Mutations in a nanobody designed against a DUF433 domain-containing protein

The target is a DUF433 domain-containing protein from Bacteroidota.

Target sequence: MKSVILIQVMSNQLLTISPEVLGGTPVFFNTRVPVKNLFDYLKGGDSLKDFLTDFPSVSKEQALKVLSLAENILTINPANEAAA

Starting nanobody (the binder), numbered sequentially along the chain rather than by an antibody scheme: DVQLVESGGGLVQPGGSLRLSCAYSGSTSSINAMDWYRQAPGKERELVAGIHIQRRGYADSTNYADSVKGRFTISRDSAKNTVYLQMNSLKPEDTAVYYCNAVLDYRGGYDEYWGQGTQVTVSS

Backbone model:
């Protein structure tokens, strides 16, 4: 599971995870912005637009793709997973 | 542009402590990370510690190289535009030039700025 998700993240150019980039903190692809920052904003009541304004190196498309990945992971139906 | 000035380096005995400072100035509102790197003679520059600067009052977060965890602490005083590296329990292998780095976030990318470095020597 983890290896397949990591391969999908890397092949879709969603994240960069490298010890040379902020000590291996996952960042949006080709940025130095931690993915955690987006979730801090949303959990703190700030909008996606607020996040994109404050971290302009991240595109709306990148942020939405990361949110979609999280949605897909969280909405996996165990019955469908077993049937597959 | 961002200017970075490191200070606080020097000669210290093994087991001793030093605190490095990195004062930053210029167009600093776009800084999203500040890091300390070090380079010993004949070695490649390596990340020591980093701080991810948050906005809107969200907490900064930190990371450390394995070799310094538990001994070094990075912190930020935003009122003084300064990042610190507290180095405790220093060892001879910590001897290096220490560099401050700032990462500025822009539409379409980021820029990095480097200080000139400050020498830390750990020797009997």
């Amino acid at each position: 599971m983890k290896s397949v998700i990591l391969i999908q993240v890397m092949s879709n150019q969603l994240l960069t995870i490298s010890p040379e980039v902020l000590g291996g903190t996952p960042v949006f692809f080709n940025t130095r912005v931690p993915v955690k920052n987006l979730f801090d904003y949303l959990k703190g009541g700030d909008s996606l637009k607020d996040f994109l304004t404050d971290f302009p190196s991240v595109s709306k498309e990148q942020a939405l793709k990361v949110l979609s990945l999280a949605e897909n992971i969280l909405t996996i139906n165990p019955a469908n997973e077993a049937a597959a | 542009d961002v200017q970075l000035v490191e200070s606080g380096g020097g000669l210290v005995q093994p087991g001793g402590s030093l605190r490095l400072s990195c004062a930053y100035s210029g167009s600093t509102s776009s800084i999203n990370a500040m890091d300390w790197y070090r380079q010993a003679p004949g070695k490649e520059r390596e990340l020591v510690a980093g701080i991810h600067i948050q906005r809107r009052g969200y907490a900064d977060s930190t990371n450390y190289a394995d070799s310094v965890k538990g001994r070094f602490t990075i912190s930020r005083d935003s009122a003084k535009n300064t990042v610190y590296l507290q180095m405790n329990s220093l060892k001879p292998e910590d001897t290096a030039v220490y560099y401050c780095n700032a990462v500025l976030d822009y539409r379409g990318g980021y820029d990095e700025y480097w200080g000139q470095g400050t020498q830390v020597t750990v020797s009997s």

All structures and outcomes here are computed, and none has been tested by experiment.

The first design changes binder Ala33 to Tyr in CDR1 and Tyr110 to Trp in CDR3, and it ranks higher than the start. Tyr33 rests against target Leu22, which alanine hardly reached. Trp110 still lies against target Thr31 and Arg32, though without the tyrosine's hydrogen bond to Arg32. Larger aromatic surfaces may cover these loop residues better, but neither mutation can be credited alone. This becomes the working design.

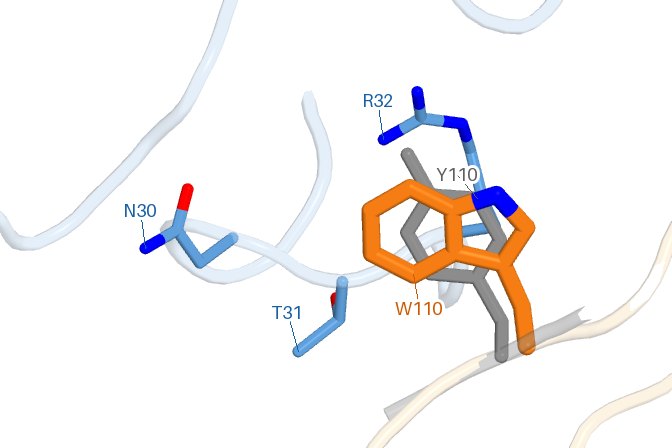
Tyr110 to Trp beside target Asn30, Thr31 and Arg32, with the old side chain in gray, the new one in orange and target residues in blue. Only one of the repeated predictions is pictured each time, with dashes for its possible hydrogen bonds; only those that persist from model to model count as bonds in the text.

Changing binder Gln54 to Gly and Arg56 to Lys, both in CDR2, makes the design far less likely to bind, by the model. Gln54 hydrogen-bonds to Asn37 and Asp40 on a target helix, and Arg56 forms salt bridges with target Asp46, Asp50 and Asp54. The mutant cannot be placed reliably, so its contacts are unknown. Glycine has no side chain to offer, and lysine, though positive, may bridge several carboxylates less well than arginine.

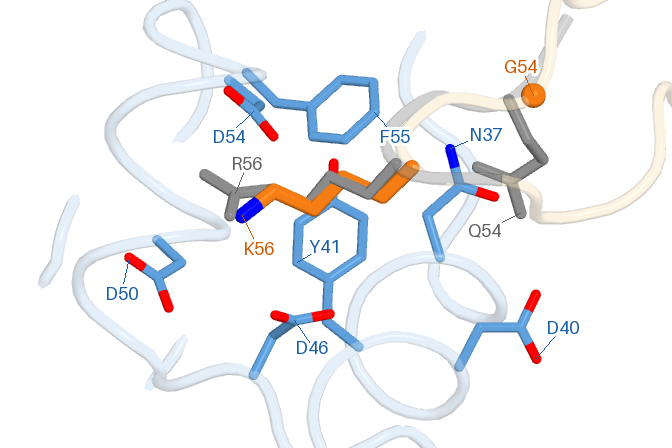
Arg56 to Lys and Gln54 to Gly, with target Asn37, Asp40, Tyr41, Asp46, Asp50 and Asp54.

Binder Gly109 to Leu, in CDR3, ranks far worse. The glycine only grazes target Ser57, and no dependable complex is predicted with leucine, so contacts do not explain the result. The loop may need glycine's backbone freedom or its small size.

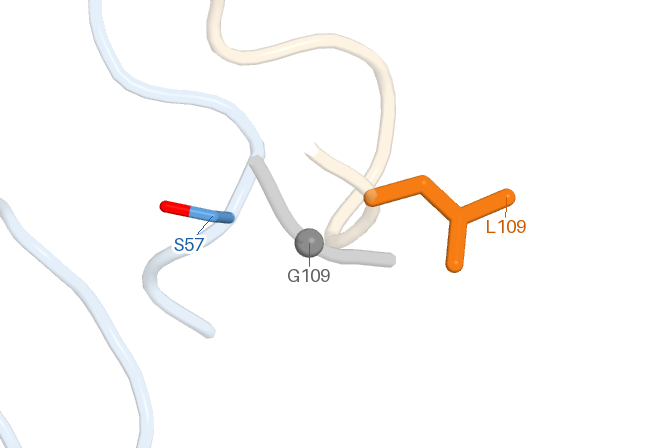
Gly109 to Leu near target Ser57.

Together, binder Gln54 to Lys and Arg55 to Val are predicted to diminish binding greatly. In the working design, Arg55 lies along target Asp54 and Phe55 and hydrogen-bonds to the Asp54 backbone. Valine is short and nonpolar, while lysine cannot accept a hydrogen bond as the Gln54 amide can. Either could matter, but the mutant's position on the target is too uncertain to tell.

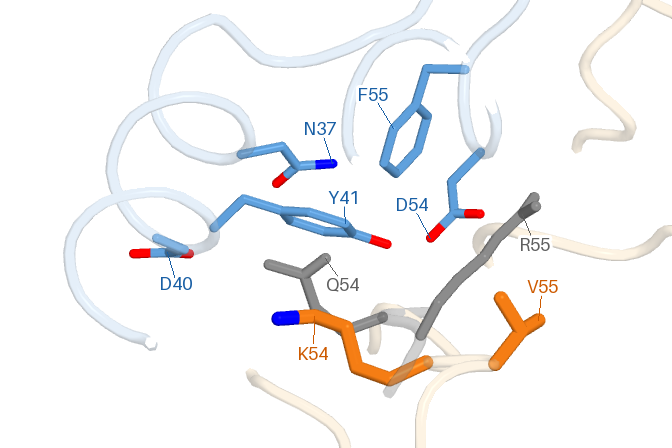
Gln54 to Lys and Arg55 to Val, with target Asn37, Asp40, Tyr41, Asp54 and Phe55.

A design with binder Gln54 to Leu and Asp105 to Glu ranks far lower. Asp105, in CDR3, sits against target Phe55 and Ser57 and hydrogen-bonds to both the side chain and backbone of the serine. Glutamate's extra length could spoil that geometry, and leucine cannot make the hydrogen bonds of Gln54. No trustworthy arrangement emerges to test either idea.

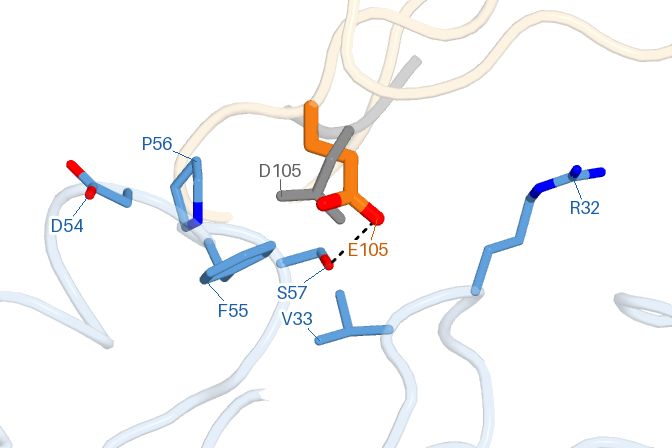
Asp105 to Glu, with target Asp54, Phe55, Pro56 and Ser57.

Binder Tyr106 to Ile, in CDR3, ranks lower. Tyrosine makes only slight contact with target Pro56 and Ser57, whereas Ile106 forms a main-chain hydrogen bond with Ser57. Elsewhere, binder His52 gains contact with target Pro34 but loses a hydrogen bond to Thr25, and binder Gln54 loses its bond to target Asp40. These distant losses may outweigh the local gain.

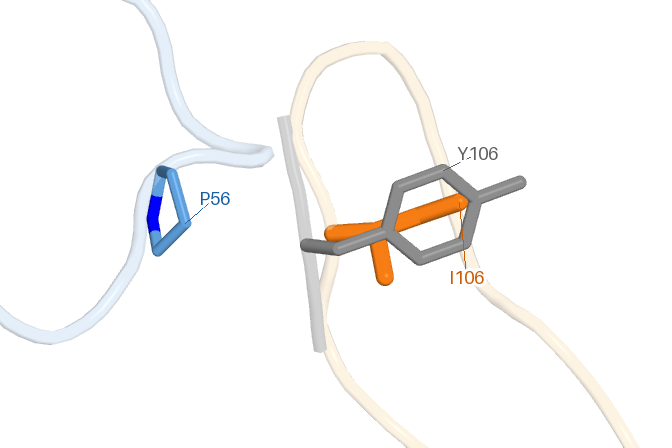
Tyr106 to Ile beside target Pro56.

Binder Tyr106 to Trp is also predicted to be damaging. The same main-chain bond to target Ser57 appears, as does the contact between binder His52 and target Pro34. Nothing is evidently lost, so the contacts leave this decline unexplained. The working design keeps Tyr106.

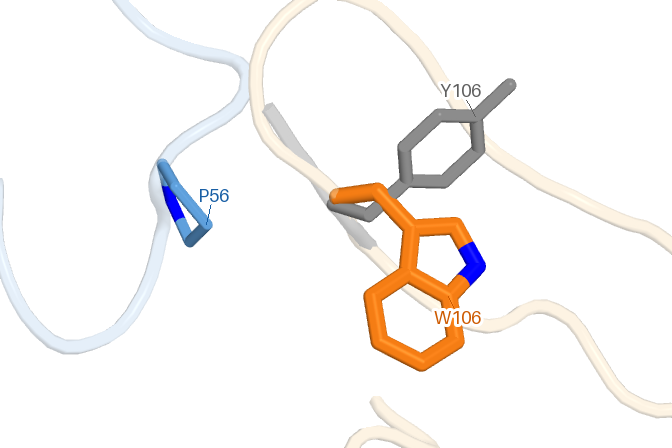
Tyr106 to Trp beside target Pro56.

Binder Tyr33 to Asp is predicted to boost binding. Aspartate preserves the contact with target Leu22 and adds a salt bridge to target Arg32, and binder Asp35 now pairs with that arginine too. Binder His52 shifts from target Thr25 toward Pro34 and hydrogen-bonds to Asn37. Charge complementarity with Arg32 is the likely benefit, and the ring at position 33 appears dispensable. Asp33 enters the working design.

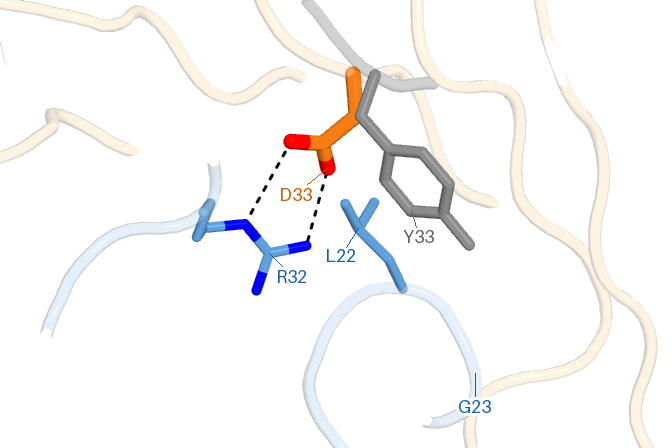
Tyr33 to Asp, with target Leu22, Gly23 and Arg32.

With binder Gln54 to Tyr and Tyr58 to Leu, both in CDR2, the design ranks worse. Tyr54 retains the hydrogen bonds to target Asn37 and Asp40 and extends to Tyr41 and Phe55. Leu58 still meets target Tyr41 and Gly44 but gives up the contact with Asp40 and the hydrogen bond to Asp46. Binder Asn32 and Asp33 also lose their polar links to target Arg32. The added aromatic contact apparently does not repay these losses.

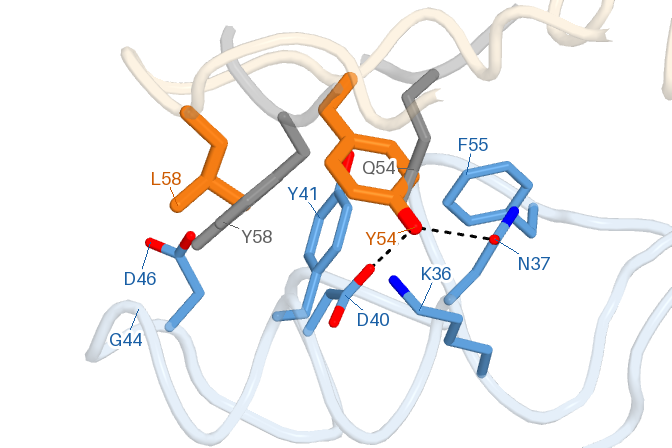
Gln54 to Tyr and Tyr58 to Leu, with target Asn37, Asp40, Tyr41, Gly44, Asp46 and Phe55.

Pairing binder Arg56 to Gly with Tyr106 to Trp gives a lower-ranking design. Glycine abandons the salt bridges to target Asp46, Asp50 and Asp54 and scarcely reaches Tyr41, while Trp106, like tyrosine, only skims target Pro56 and Ser57. Leaving the acidic patch without a partner is a plausible cost, but Trp106 ranked lower by itself earlier and may share the responsibility.

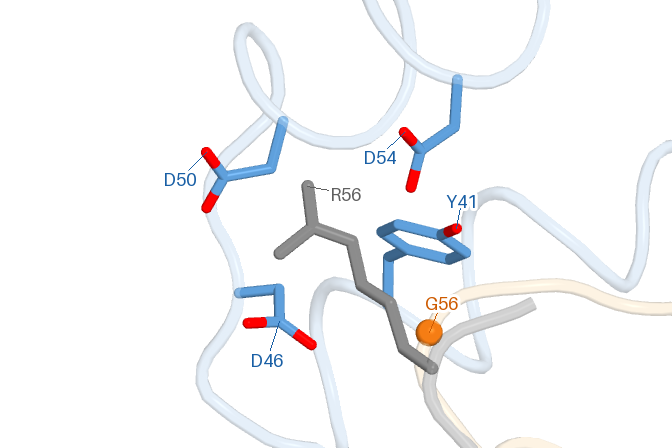
Arg56 to Gly, with target Tyr41, Asp46, Asp50 and Asp54.

Binder Asp33 to Gln and Tyr58 to Arg are, in combination, predicted to be highly damaging. Gln33 stays against target Leu22 but has no charge to pair with Arg32. Arg58 gains a salt bridge to target Asp46 and a hydrogen bond to the Asp40 backbone, yet no longer covers Gly44. Binder Asn32 and Gln54 lose hydrogen bonds to target Arg32 and Asp40, respectively. A new ion pair at position 58 thus does not rescue the design.

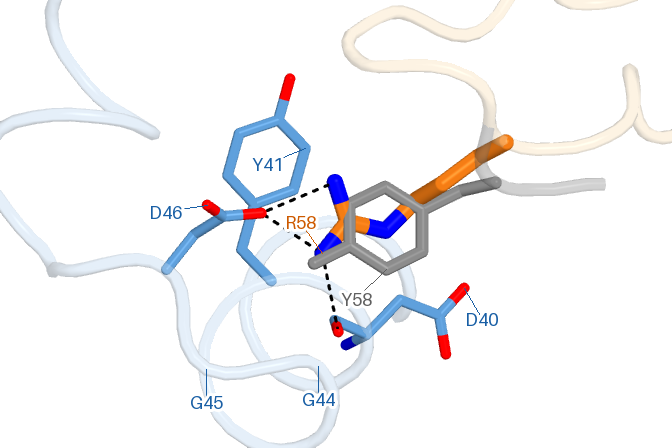
Tyr58 to Arg, with target Asp40, Tyr41, Gly44, Gly45 and Asp46.

The design carrying binder Asp35 to Gln, in CDR1, and Tyr106 to Leu is more likely to bind, by the model. Gln35 gives up the salt bridge to target Arg32, and Leu106 is as peripheral to target Pro56 and Ser57 as tyrosine was. Binder Tyr58 gains a hydrogen bond to the target Tyr41 backbone, while binder Trp110 slips off target Thr31. These changes do not clearly account for the gain or assign it to one mutation. Both are carried into the working design.

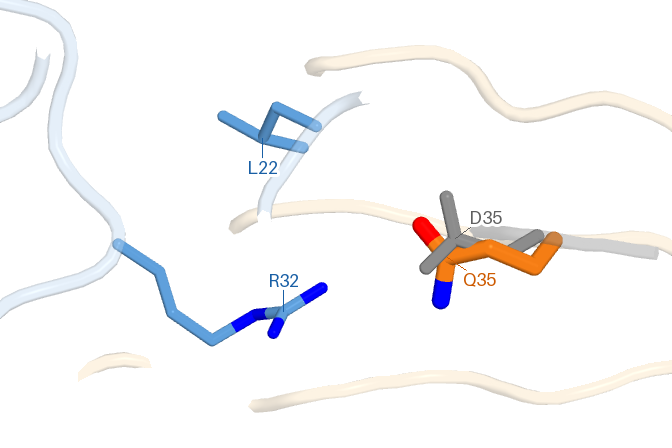
Asp35 to Gln, with target Leu22 and Arg32.

Binder Asp33 to Asn with Tyr58 to Ser ranks much lower. Asn33 trades the salt bridge to target Arg32 for a hydrogen bond to its backbone and leaves Leu22. Serine is too short to replace the tyrosine, which covered target Asp40, Tyr41 and Gly44 and hydrogen-bonded to Asp46 and the Tyr41 backbone.

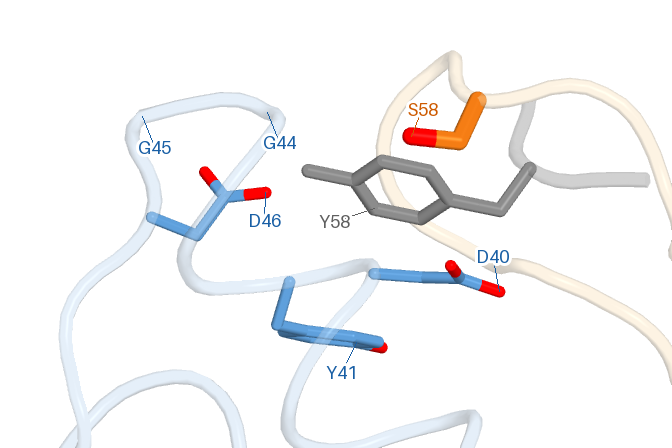
Tyr58 to Ser, with target Asp40, Tyr41, Gly44, Gly45 and Asp46.

On its own, binder Asp33 to Asn ranks lower, though less severely. Asn33 touches target Leu22 and hydrogen-bonds to the Arg32 backbone, while binder Asn32 loses its own bond to that backbone. Because asparagine is nearly the size of aspartate, the missing charge is the probable cause. The steeper fall in the preceding design suggests that Tyr58 makes a separate contribution.

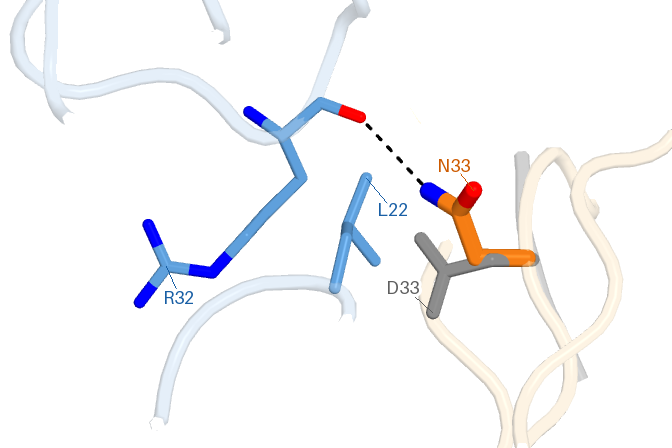
Asp33 to Asn, with target Leu22 and Arg32.

Binder Arg55 to Leu and Arg107 to Ala are predicted to be tolerated, leaving the rank about the same. Leu55 keeps the contact with target Asp54 but not Phe55, and CDR3 position 107 stays at the fringe of target Pro56 and Ser57 with either side chain. Neither positive charge seems essential, and the working design is unchanged.

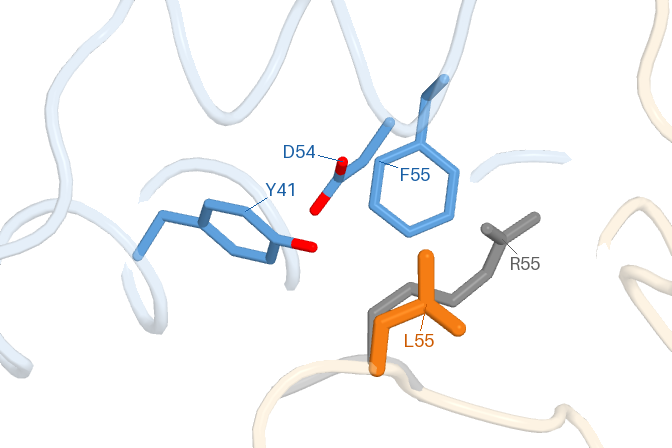
Arg55 to Leu, with target Tyr41, Asp54 and Phe55.

Binder Asn32 to Lys, in CDR1, is predicted to diminish binding sharply. Asparagine hydrogen-bonds to the backbone of target Arg32, whereas the longer lysine reaches the Asp54 backbone and Phe55. Binder Asp33 loses contact with target Leu22, and binder Arg55 leaves target Phe55 while gaining a salt bridge to Asp54. Despite the new contacts, a long, positive side chain seems poorly suited to this spot near target Arg32.

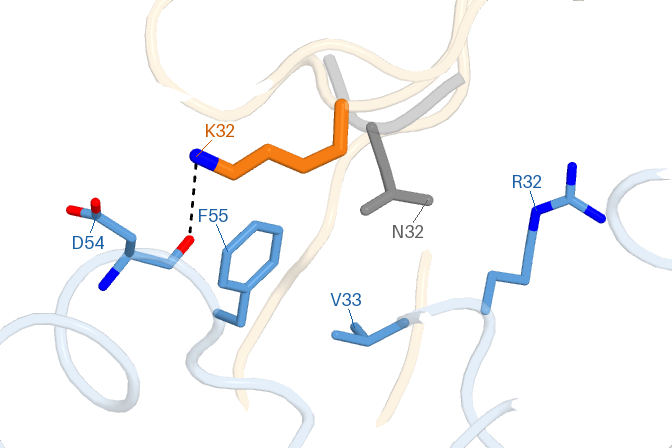
Asn32 to Lys, with target Arg32, Val33, Asp54 and Phe55.

The best design overall carries Ala33 to Asp, Asp35 to Gln, Tyr106 to Leu and Tyr110 to Trp. It ranks far higher than the start, and its interface is predicted with confidence.

Final sequence: DVQLVESGGGLVQPGGSLRLSCAYSGSTSSINDMQWYRQAPGKERELVAGIHIQRRGYADSTNYADSVKGRFTISRDSAKNTVYLQMNSLKPEDTAVYYCNAVLDLRGGWDEYWGQGTQVTVSS

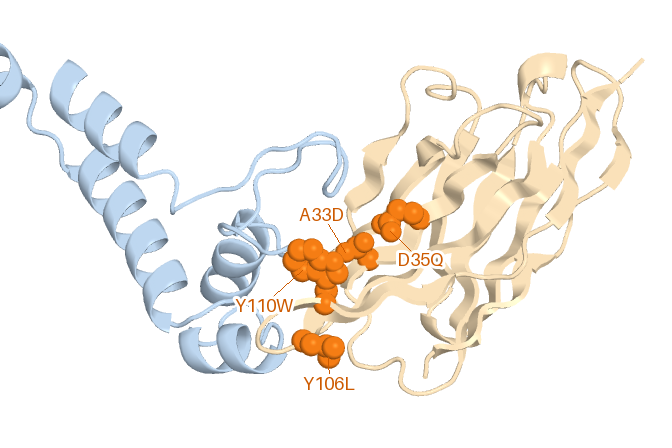
The whole final complex, with the target in pale blue, the binder in pale orange and side chains that differ from the start as orange spheres.

The predictions favor a binder that complements two oppositely charged regions of this target. Around target Arg32, they favor a short amide at binder position 32 to bond with the backbone and an aspartate at 33 to pair with the charge, with Val103 and Trp110 lying against the arginine. Across the target's acidic face, they favor Arg56 for Asp46, Asp50 and Asp54, Gln54 for hydrogen bonds to Asn37 and Asp40, and Tyr58 to cover the helix at Tyr41 and Gly44 while bonding to Asp46. Binder His52 meets target Leu22, Pro34 and Asn37, and binder Asp105 holds target Ser57. The case for Gln54, Arg56 and Asp105 rests on their contacts and on paired mutations only.

The model disfavors lysine at binder position 32, a neutral amide in place of Asp33, leucine in place of Gly109, and the tested combinations that replace Tyr58. Position 106 is sensitive despite its slight contact: isoleucine and tryptophan rank lower, and leucine is favored only as tested, alongside Gln35. Positions 55 and 107 appear more forgiving, accepting leucine and alanine together.